Client: What is the target?

Consultant: It is the flagellar protein FliT from Paenibacillus, or possibly one domain of it.

Client: Here is the target sequence: MNREEILEQLQSKYSEIVKCNQITLYYELEKEIDSCYEVLQSSSQDAYSEKELNLLQEVASLHQTIVGMMEVKKQQMTKLNQLAKDNYARTAVTESYFFDKQS
And the starting design, a 77-residue minibinder: MKEIIKILRELLPKLIALLAIVASALASAIEKLKKGENDEDDTEIVQNIIEVLREIKKEFKEVAKEILEFEEEEEKQ

A model of the two together, with the target as the first chain:
């Protein structure tokens, strides 16, 4: 598979993550993405063409977009994590009460 | 393992901020390559860019893992 085709696959996979707005899709695609990078690192080291550099630039731009998605998700997790801690504390008190009654 | 996950959750905001800085630097480096203003070996610069992209991939995986684990904990409510 030539270098341009590998770069196109990278761009397409990252674009799918952005299009679906799902960071977790990245976890499912990670092996395929890693295989693409491995081929790029082990293949010809000839100078990149303008089209190849454009594809690489698109991949880098998609990384910036995905980081933005991560930031939004992190903010959501911060709010939900606080709610989960409140529920966890309530559950732990309930379990402690039940356990003491049995002993 | 559980202690490592706890550490990653506390470092997650800093990790995401670092990834934003690195992604911006990569975009800038590729922009310079496209303009052809380098006197240096473009092949070495591109190799470094690919290596960093692959390292960012590893960090994206860790962030995605944290999100999945957090969502699974929320489902147990």
């Amino acid at each position: 598979m030539n270098r341009e085709e590998i770069l196109e696959q990278l761009q397409s996979k990252y674009s799918e993550i952005v299009k679906c707005n799902q960071i977790t899709l990245y976890y499912e695609l990670e092996k395929e993405i890693d295989s693409c990078y491995e081929v790029l690192q082990s293949s010809s080291q000839d100078a990149y063409s303008e089209k190849e550099l454009n594809l690489l630039q698109e991949v880098a731009s998609l990384h910036q977009t995905i980081v933005g998605m991560m930031e939004v998700k992190k903010q959501q997790m911060t709010k939900l994590n606080q709610l989960a801690k409140d529920n966890y504390a309530r559950t732990a008190v309930t379990e402690s009460y039940f356990f003491d009654k049995q002993s | 393992m559980k202690e490592i996950i706890k550490i990653l959750r506390e470092l997650l905001p800093k990790l995401i901020a670092l990834l934003a800085i690195v992604a911006s630097a990569l975009a800038s480096a590729i922009e310079k390559l496209k303009k052809g203003e380098n006197d240096e070996d473009d092949t070495e610069i591109v190799q470094n860019i690919i290596e960093v992209l692959r390292e960012i991939k590893k960090e994206f995986k860790e962030v995605a893992k944290e999100i999945l684990e957090f969502e699974e904990e929320e489902e147990k409510q």
Where does it sit?

Consultant: Its two helices lie against a mostly helical site, with nonpolar target residues such as Leu56, Val67 and Met70 and an acidic patch at Glu30, Asp34 and Glu38. Nothing here is measured in a lab: structures and outcomes alike are computed predictions.

Client: The first trial edits phenylalanine 70 to histidine, in the binder's second helix. How would you describe its impact on binding?

Consultant: Negligible, most likely. Phenylalanine rests against the target's Met77 and Leu80, while the more polar histidine keeps only Met77. The Leu80 contact seems dispensable, and the starting design remains the running best.

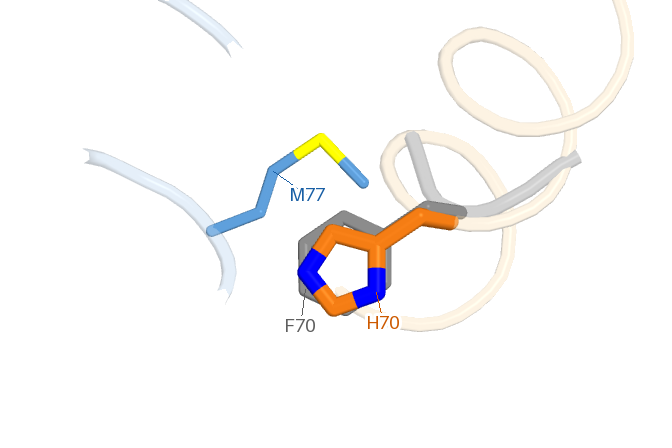
Phenylalanine 70 to histidine beside target Met77, with the old side chain gray, the new one orange and target residues blue. In every panel, a dashed line is a polar contact in that particular model; the discussion ignores those that don't recur across predictions.

Client: Compare phenylalanine 70 to tyrosine with the running best. Which binds more tightly?

Consultant: Neither; they look equivalent in the predictions. Tyrosine also gives up the target's Leu80, but still leans on Met77 and hydrogen bonds to its backbone and to Asn81. Those bonds bring no net gain, so phenylalanine stays.

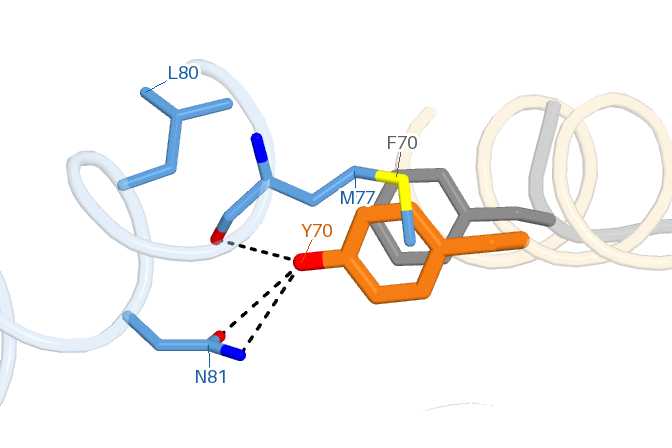
Phenylalanine 70 to tyrosine, with target Met77, Leu80 and Asn81.

Client: Do glutamine 47 to arginine, phenylalanine 60 to alanine and alanine 64 to serine together make a weaker binder?

Consultant: No, predicted binding is unchanged. In the second helix, Arg47 loses the hydrogen bond to the target's Gln45. Ala60 keeps the target's Tyr26 and Met70 but loses His63, Ile66 and Val67, and Ser64 only grazes Ile23 and Tyr27, where alanine packed. New contacts elsewhere may compensate, but the effects cannot be separated. None of the edits is kept.

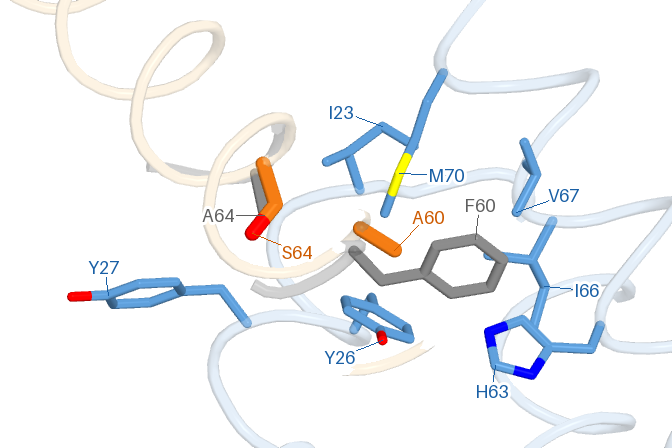
Phenylalanine 60 to alanine and alanine 64 to serine, with target Ile23, Tyr26, Tyr27, His63 and Met70.

Client: Choose one label for glutamine 77 to leucine: beneficial, detrimental or neutral.

Consultant: Neutral, by prediction. Neither side chain at the binder's tail makes lasting contact with the target, so the running best stands.

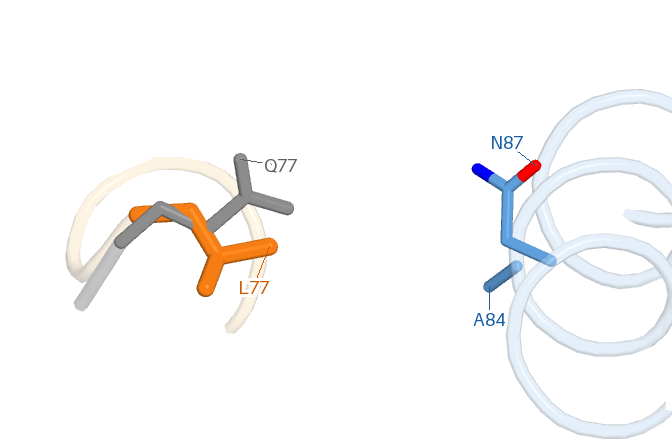
Glutamine 77 to leucine, with target Ala84 and Asn87.

Client: Does the alanine 20 to lysine variant retain less affinity than the running best?

Consultant: No, it is expected to retain the same. In the first helix, alanine just brushes the target's Val67, whereas lysine packs against it and forms a salt bridge with Glu71. Exposed salt bridges compete with water, which may explain the lack of gain. Alanine stays.

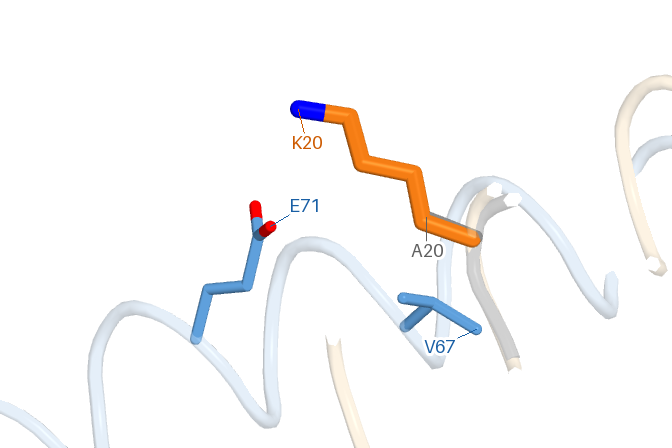
Alanine 20 to lysine, with target Val67 and Glu71.

Client: What impact does leucine 53 to serine have?

Consultant: Positive, most likely. Leucine, midway along the second helix, touches the target's Tyr37 and His63; serine touches only Tyr37. Meanwhile the binder's Phe60 reaches the target's Tyr14, and the binder's Glu71 packs against Lys73. A smaller side chain may let the helix settle better, though the contacts do not establish that. This becomes the running best.

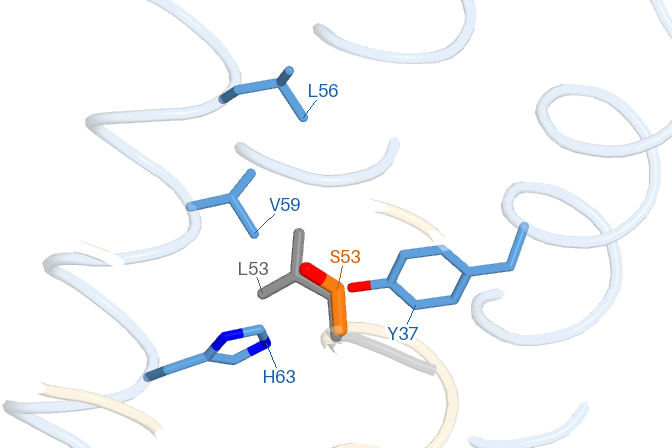
Leucine 53 to serine, with target Tyr37, Leu56, Val59 and His63.

Client: Which binds more tightly, valine 46 to alanine or the running best?

Consultant: The running best is predicted to. Both residues, early in the second helix, meet the target's Tyr48. With alanine, however, the binder's Ile50 loses the target's Gln41, and its Arg54 loses the salt bridge to Glu38. Valine's bulk may brace this stretch, and it stays.

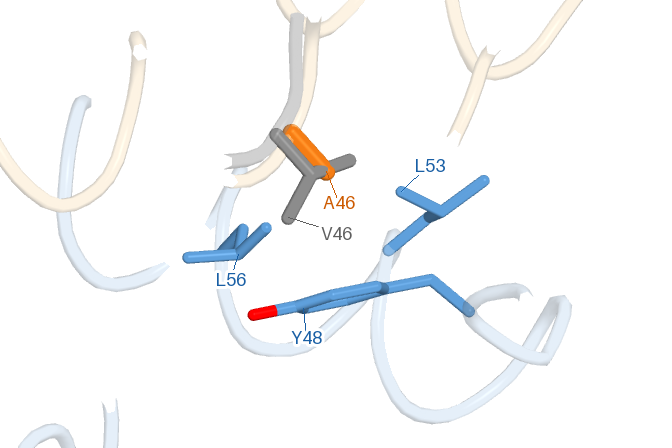
Valine 46 to alanine, with target Tyr48, Leu53 and Leu56.

Client: Does isoleucine 30 to alanine weaken binding?

Consultant: Yes, it is modelled as weaker. From the first helix, isoleucine covers the target's Leu56 and Gln57, while alanine reaches only Gln57. The binder's Ile50 also leaves Leu56. Other contacts form, but apparently cannot replace this hydrophobic packing, so the edit is dropped.

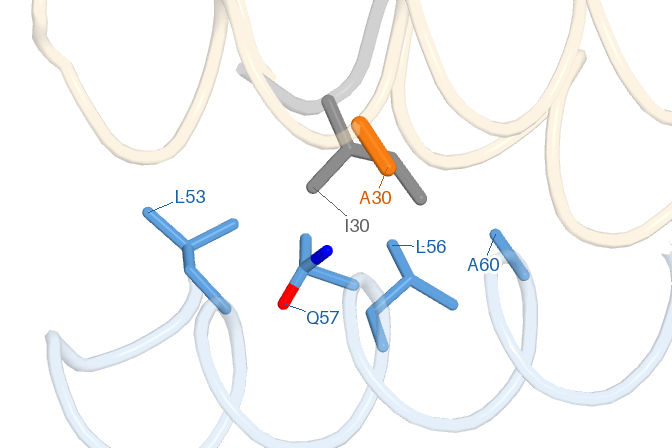
Isoleucine 30 to alanine, with target Leu53, Leu56, Gln57 and Ala60.

Client: Is isoleucine 56 to valine beneficial, detrimental or neutral?

Consultant: Neutral, in the predictions. Valine is one carbon smaller but still reaches the target's His63 from the second helix, as isoleucine does. The running best stands.

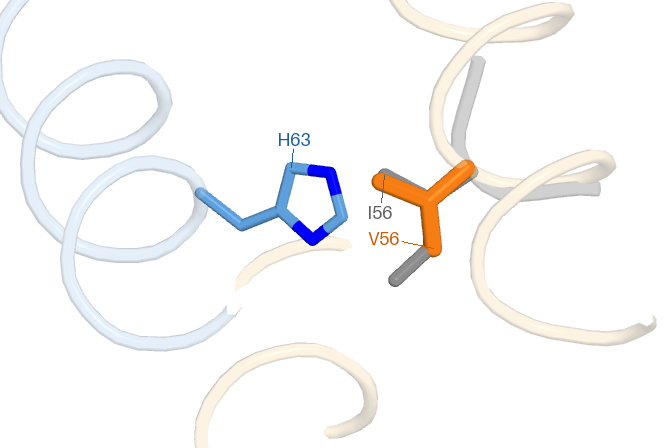
Isoleucine 56 to valine, with target His63.

Client: Does isoleucine 67 to glutamate retain less affinity?

Consultant: Yes, it is expected to retain less. Isoleucine, late in the second helix, lies against the target's Ile23 and Lys73. Glutamate keeps only Lys73, without forming a salt bridge. Placing a charge in largely nonpolar surroundings is probably costly, and the edit is dropped.

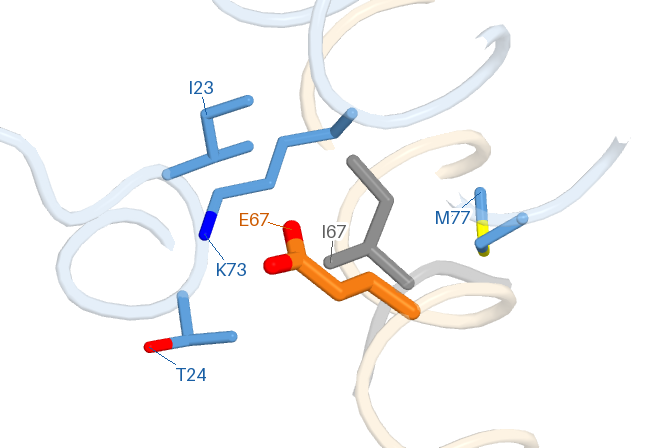
Isoleucine 67 to glutamate, with target Ile23, Thr24, Lys73 and Met77.

Client: And the impact of isoleucine 67 to leucine?

Consultant: Negligible, most likely. Leucine also loses the target's Ile23, but nestles among Met70, Lys73, Lys74 and Met77. That suggests hydrophobic packing matters more here than any particular partner. Isoleucine stays.

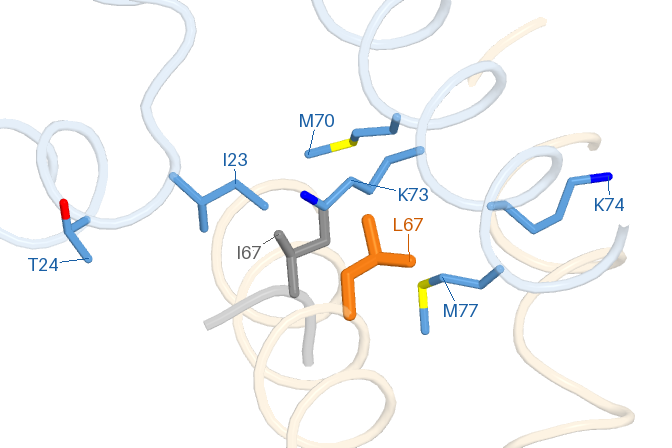
Isoleucine 67 to leucine, with target Ile23, Met70, Lys73, Lys74 and Met77.

Client: Compare isoleucine 16 to phenylalanine with the running best. Which is tighter?

Consultant: Neither; they are predicted to be equivalent. The ring keeps this first-helix position's contacts with the target's Met70, Glu71 and Lys74, and adds Val67. Gains and losses elsewhere seem to cancel, and the running best stands.

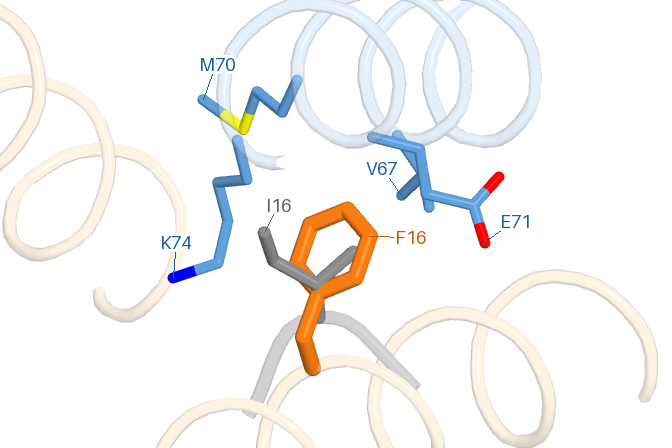
Isoleucine 16 to phenylalanine, with target Val67, Met70, Glu71 and Lys74.

Client: Do isoleucine 16 to phenylalanine, leucine 33 to alanine and phenylalanine 60 to methionine together weaken binding?

Consultant: No, they are predicted to strengthen it, and the binder shifts on the target. Position 16 moves from the target's Met70, Glu71 and Lys74 to Gln64 and Val67. Position 33, at the first helix's end, trades the target's Leu53 for Glu50. Met60 keeps phenylalanine's target partners Tyr26, His63, Ile66, Val67 and Met70, but loses Tyr14.

The start of the first helix also engages, with the binder's Ile5 on the target's Met77 and Asn81, and its Leu8 on Lys74. The new seating may explain the gain. Phe16 alone made no difference and the other edits are not isolated, so credit goes to the combination, now the running best.

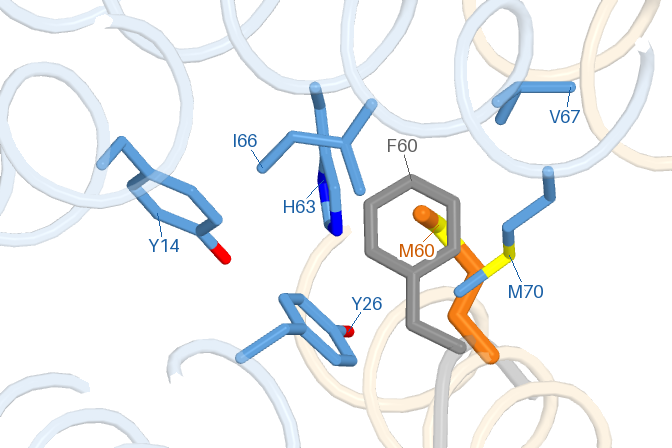
Phenylalanine 60 to methionine, with target Tyr14, Tyr26, His63, Ile66, Val67 and Met70.

Client: Which label suits glutamate 74 to leucine?

Consultant: Neutral, as modelled. At the end of the second helix, either side chain only skims the target's Leu80, probably too lightly for hydrophobicity to help. Glutamate stays.

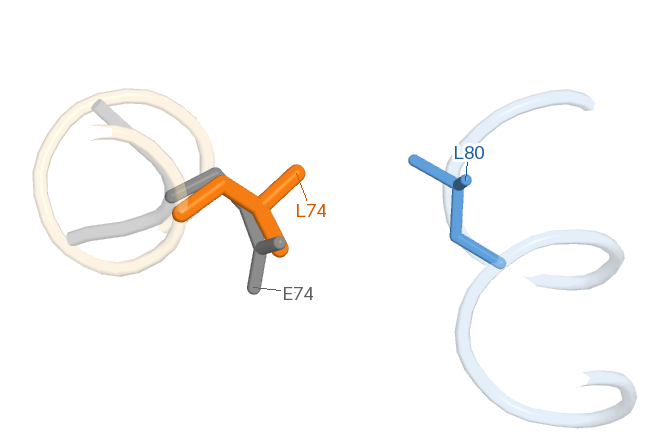
Glutamate 74 to leucine, with target Leu80.

Client: Does valine 63 to threonine retain less affinity than the running best?

Consultant: Yes, far less in the predictions. Valine presses on the target's Met70 from the second helix. Threonine keeps that contact and adds Lys74, but the binder's Ile5 and Leu8 pull away from the target's Met77, and Ile5 from Asn81. The side chains are similar in shape, so the likely cause is a hydroxyl in a hydrophobic spot, perhaps unsettling the first helix. The edit is dropped.

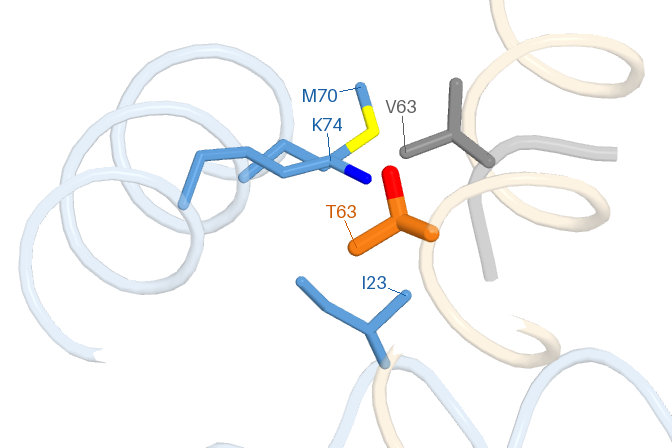
Valine 63 to threonine, with target Ile23, Met70 and Lys74.

Client: What impact does valine 46 to alanine have in the shifted binder?

Consultant: Negative, most likely. Valine now spans the target's Tyr48 and Leu53, and alanine keeps only Tyr48. The binder's Gln47 also loses its hydrogen bond to the backbone of the target's Leu40. Nonpolar bulk seems useful here in both poses, so valine stays.

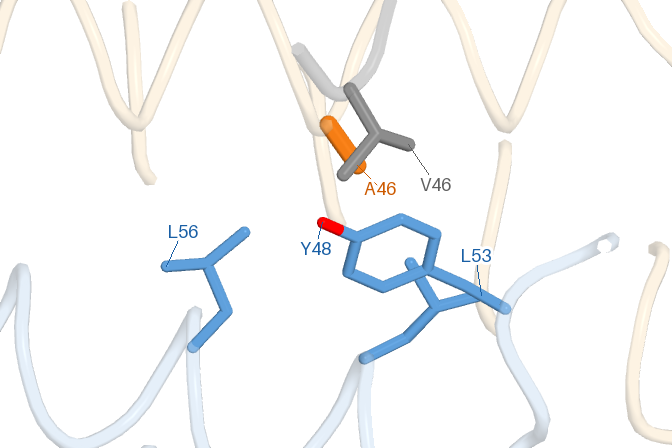
Valine 46 to alanine, with target Tyr48, Leu53 and Leu56.

Client: Which binds more tightly, lysine 2 to arginine or the running best?

Consultant: Neither; the predictions look equivalent. Both positively charged side chains make only glancing contact with the target's Asn81 from the tip of the first helix. Lysine stays.

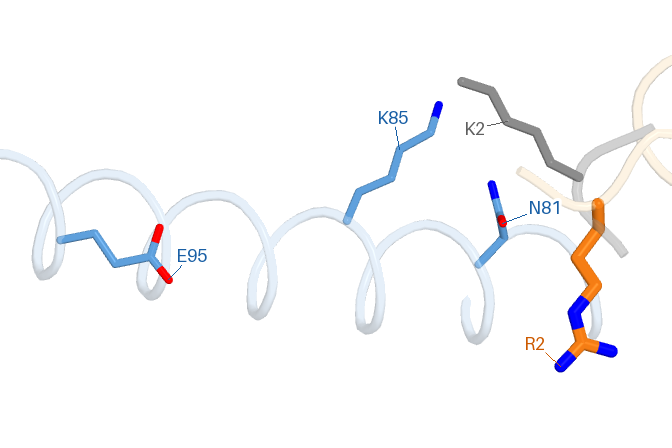
Lysine 2 to arginine, with target Asn81, Lys85 and Glu95.

Client: Does lysine 34 to phenylalanine make a weaker binder?

Consultant: Yes, it is predicted to. Both lie against the target's Glu50 from the end of the first helix, but the binder's Ile30 loses the target's Asn54. A positive charge plausibly suits that acidic neighbour better than an aromatic ring, even without a salt bridge. The edit is dropped.

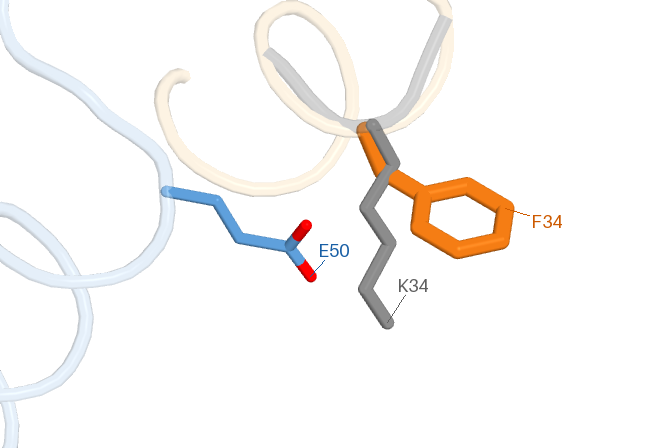
Lysine 34 to phenylalanine, with target Glu50.

Client: Is alanine 23 to glutamine beneficial, detrimental or neutral?

Consultant: Beneficial, by prediction. Alanine, in the first helix, scarcely reaches the target's Gln57. Glutamine lies along Gln57, Ala60 and Ser61, hydrogen bonding to Gln64 and, through a backbone contact, to Gln57. The binder's Phe16 also gains a backbone hydrogen bond with Gln64. The longer polar side chain appears to fill a gap over a polar surface, and this becomes the running best.

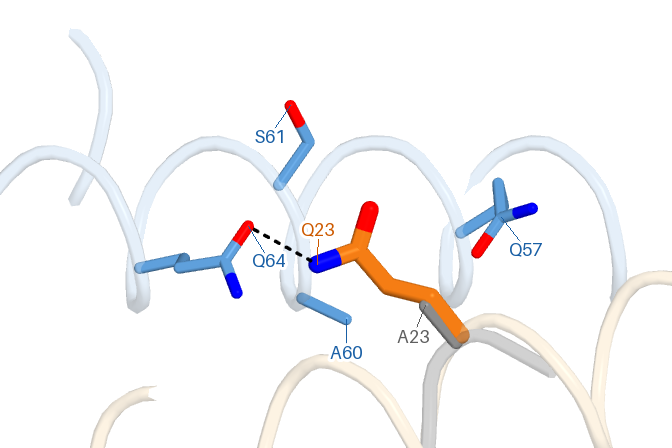
Alanine 23 to glutamine, with target Gln57, Ala60, Ser61 and Gln64.

Client: Which design is best overall?

Consultant: That one, carrying Phe16, Gln23, Ala33, Ser53 and Met60. It is predicted to bind far better than the start, with a confidently modelled interface. Its sequence is: MKEIIKILRELLPKLFALLAIVQSALASAIEKAKKGENDEDDTEIVQNIIEVSREIKKEMKEVAKEILEFEEEEEKQ

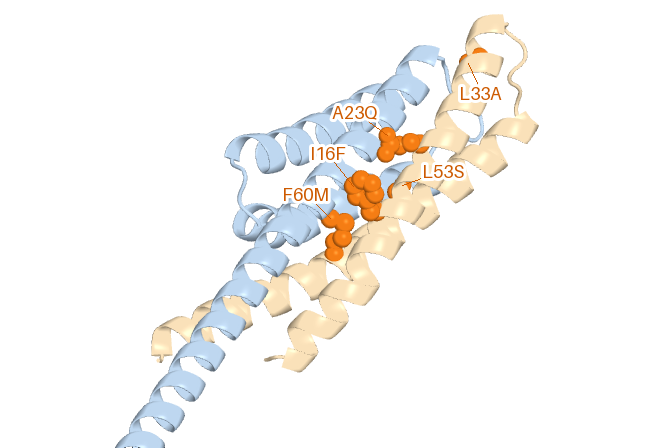
The final complex, with the target pale blue, the binder pale orange and side chains that differ from the start as orange spheres.

Client: So what does this target want from a binder?

Consultant: The predictions favor hydrophobic side chains along both binder helices: valine at 63 against the target's Met70, isoleucine or leucine at 67 nearby, valine at 46 against Tyr48 and Leu53, and isoleucine at 30 near Leu53 and Gln57. They also favor a small serine at 53 beside the target's Tyr37, glutamine at 23 between Gln57 and Gln64, and lysine at 34 beside Glu50.

The binder's Phe16, Ala33 and Met60 are supported as a set, which brings its Ile5 and Leu8 onto the target's Met77. The binder's Arg54, Lys57 and Lys61 pair with the acidic patch of Glu30, Asp34 and Glu38, although no trial edits them.

The predictions argue most strongly against threonine at binder position 63, and also against a negative charge at 67, shrinking 30 or 46 to alanine, and phenylalanine at 34. Edits at the binder's edges, at 2, 70, 74 and 77, make little predicted difference.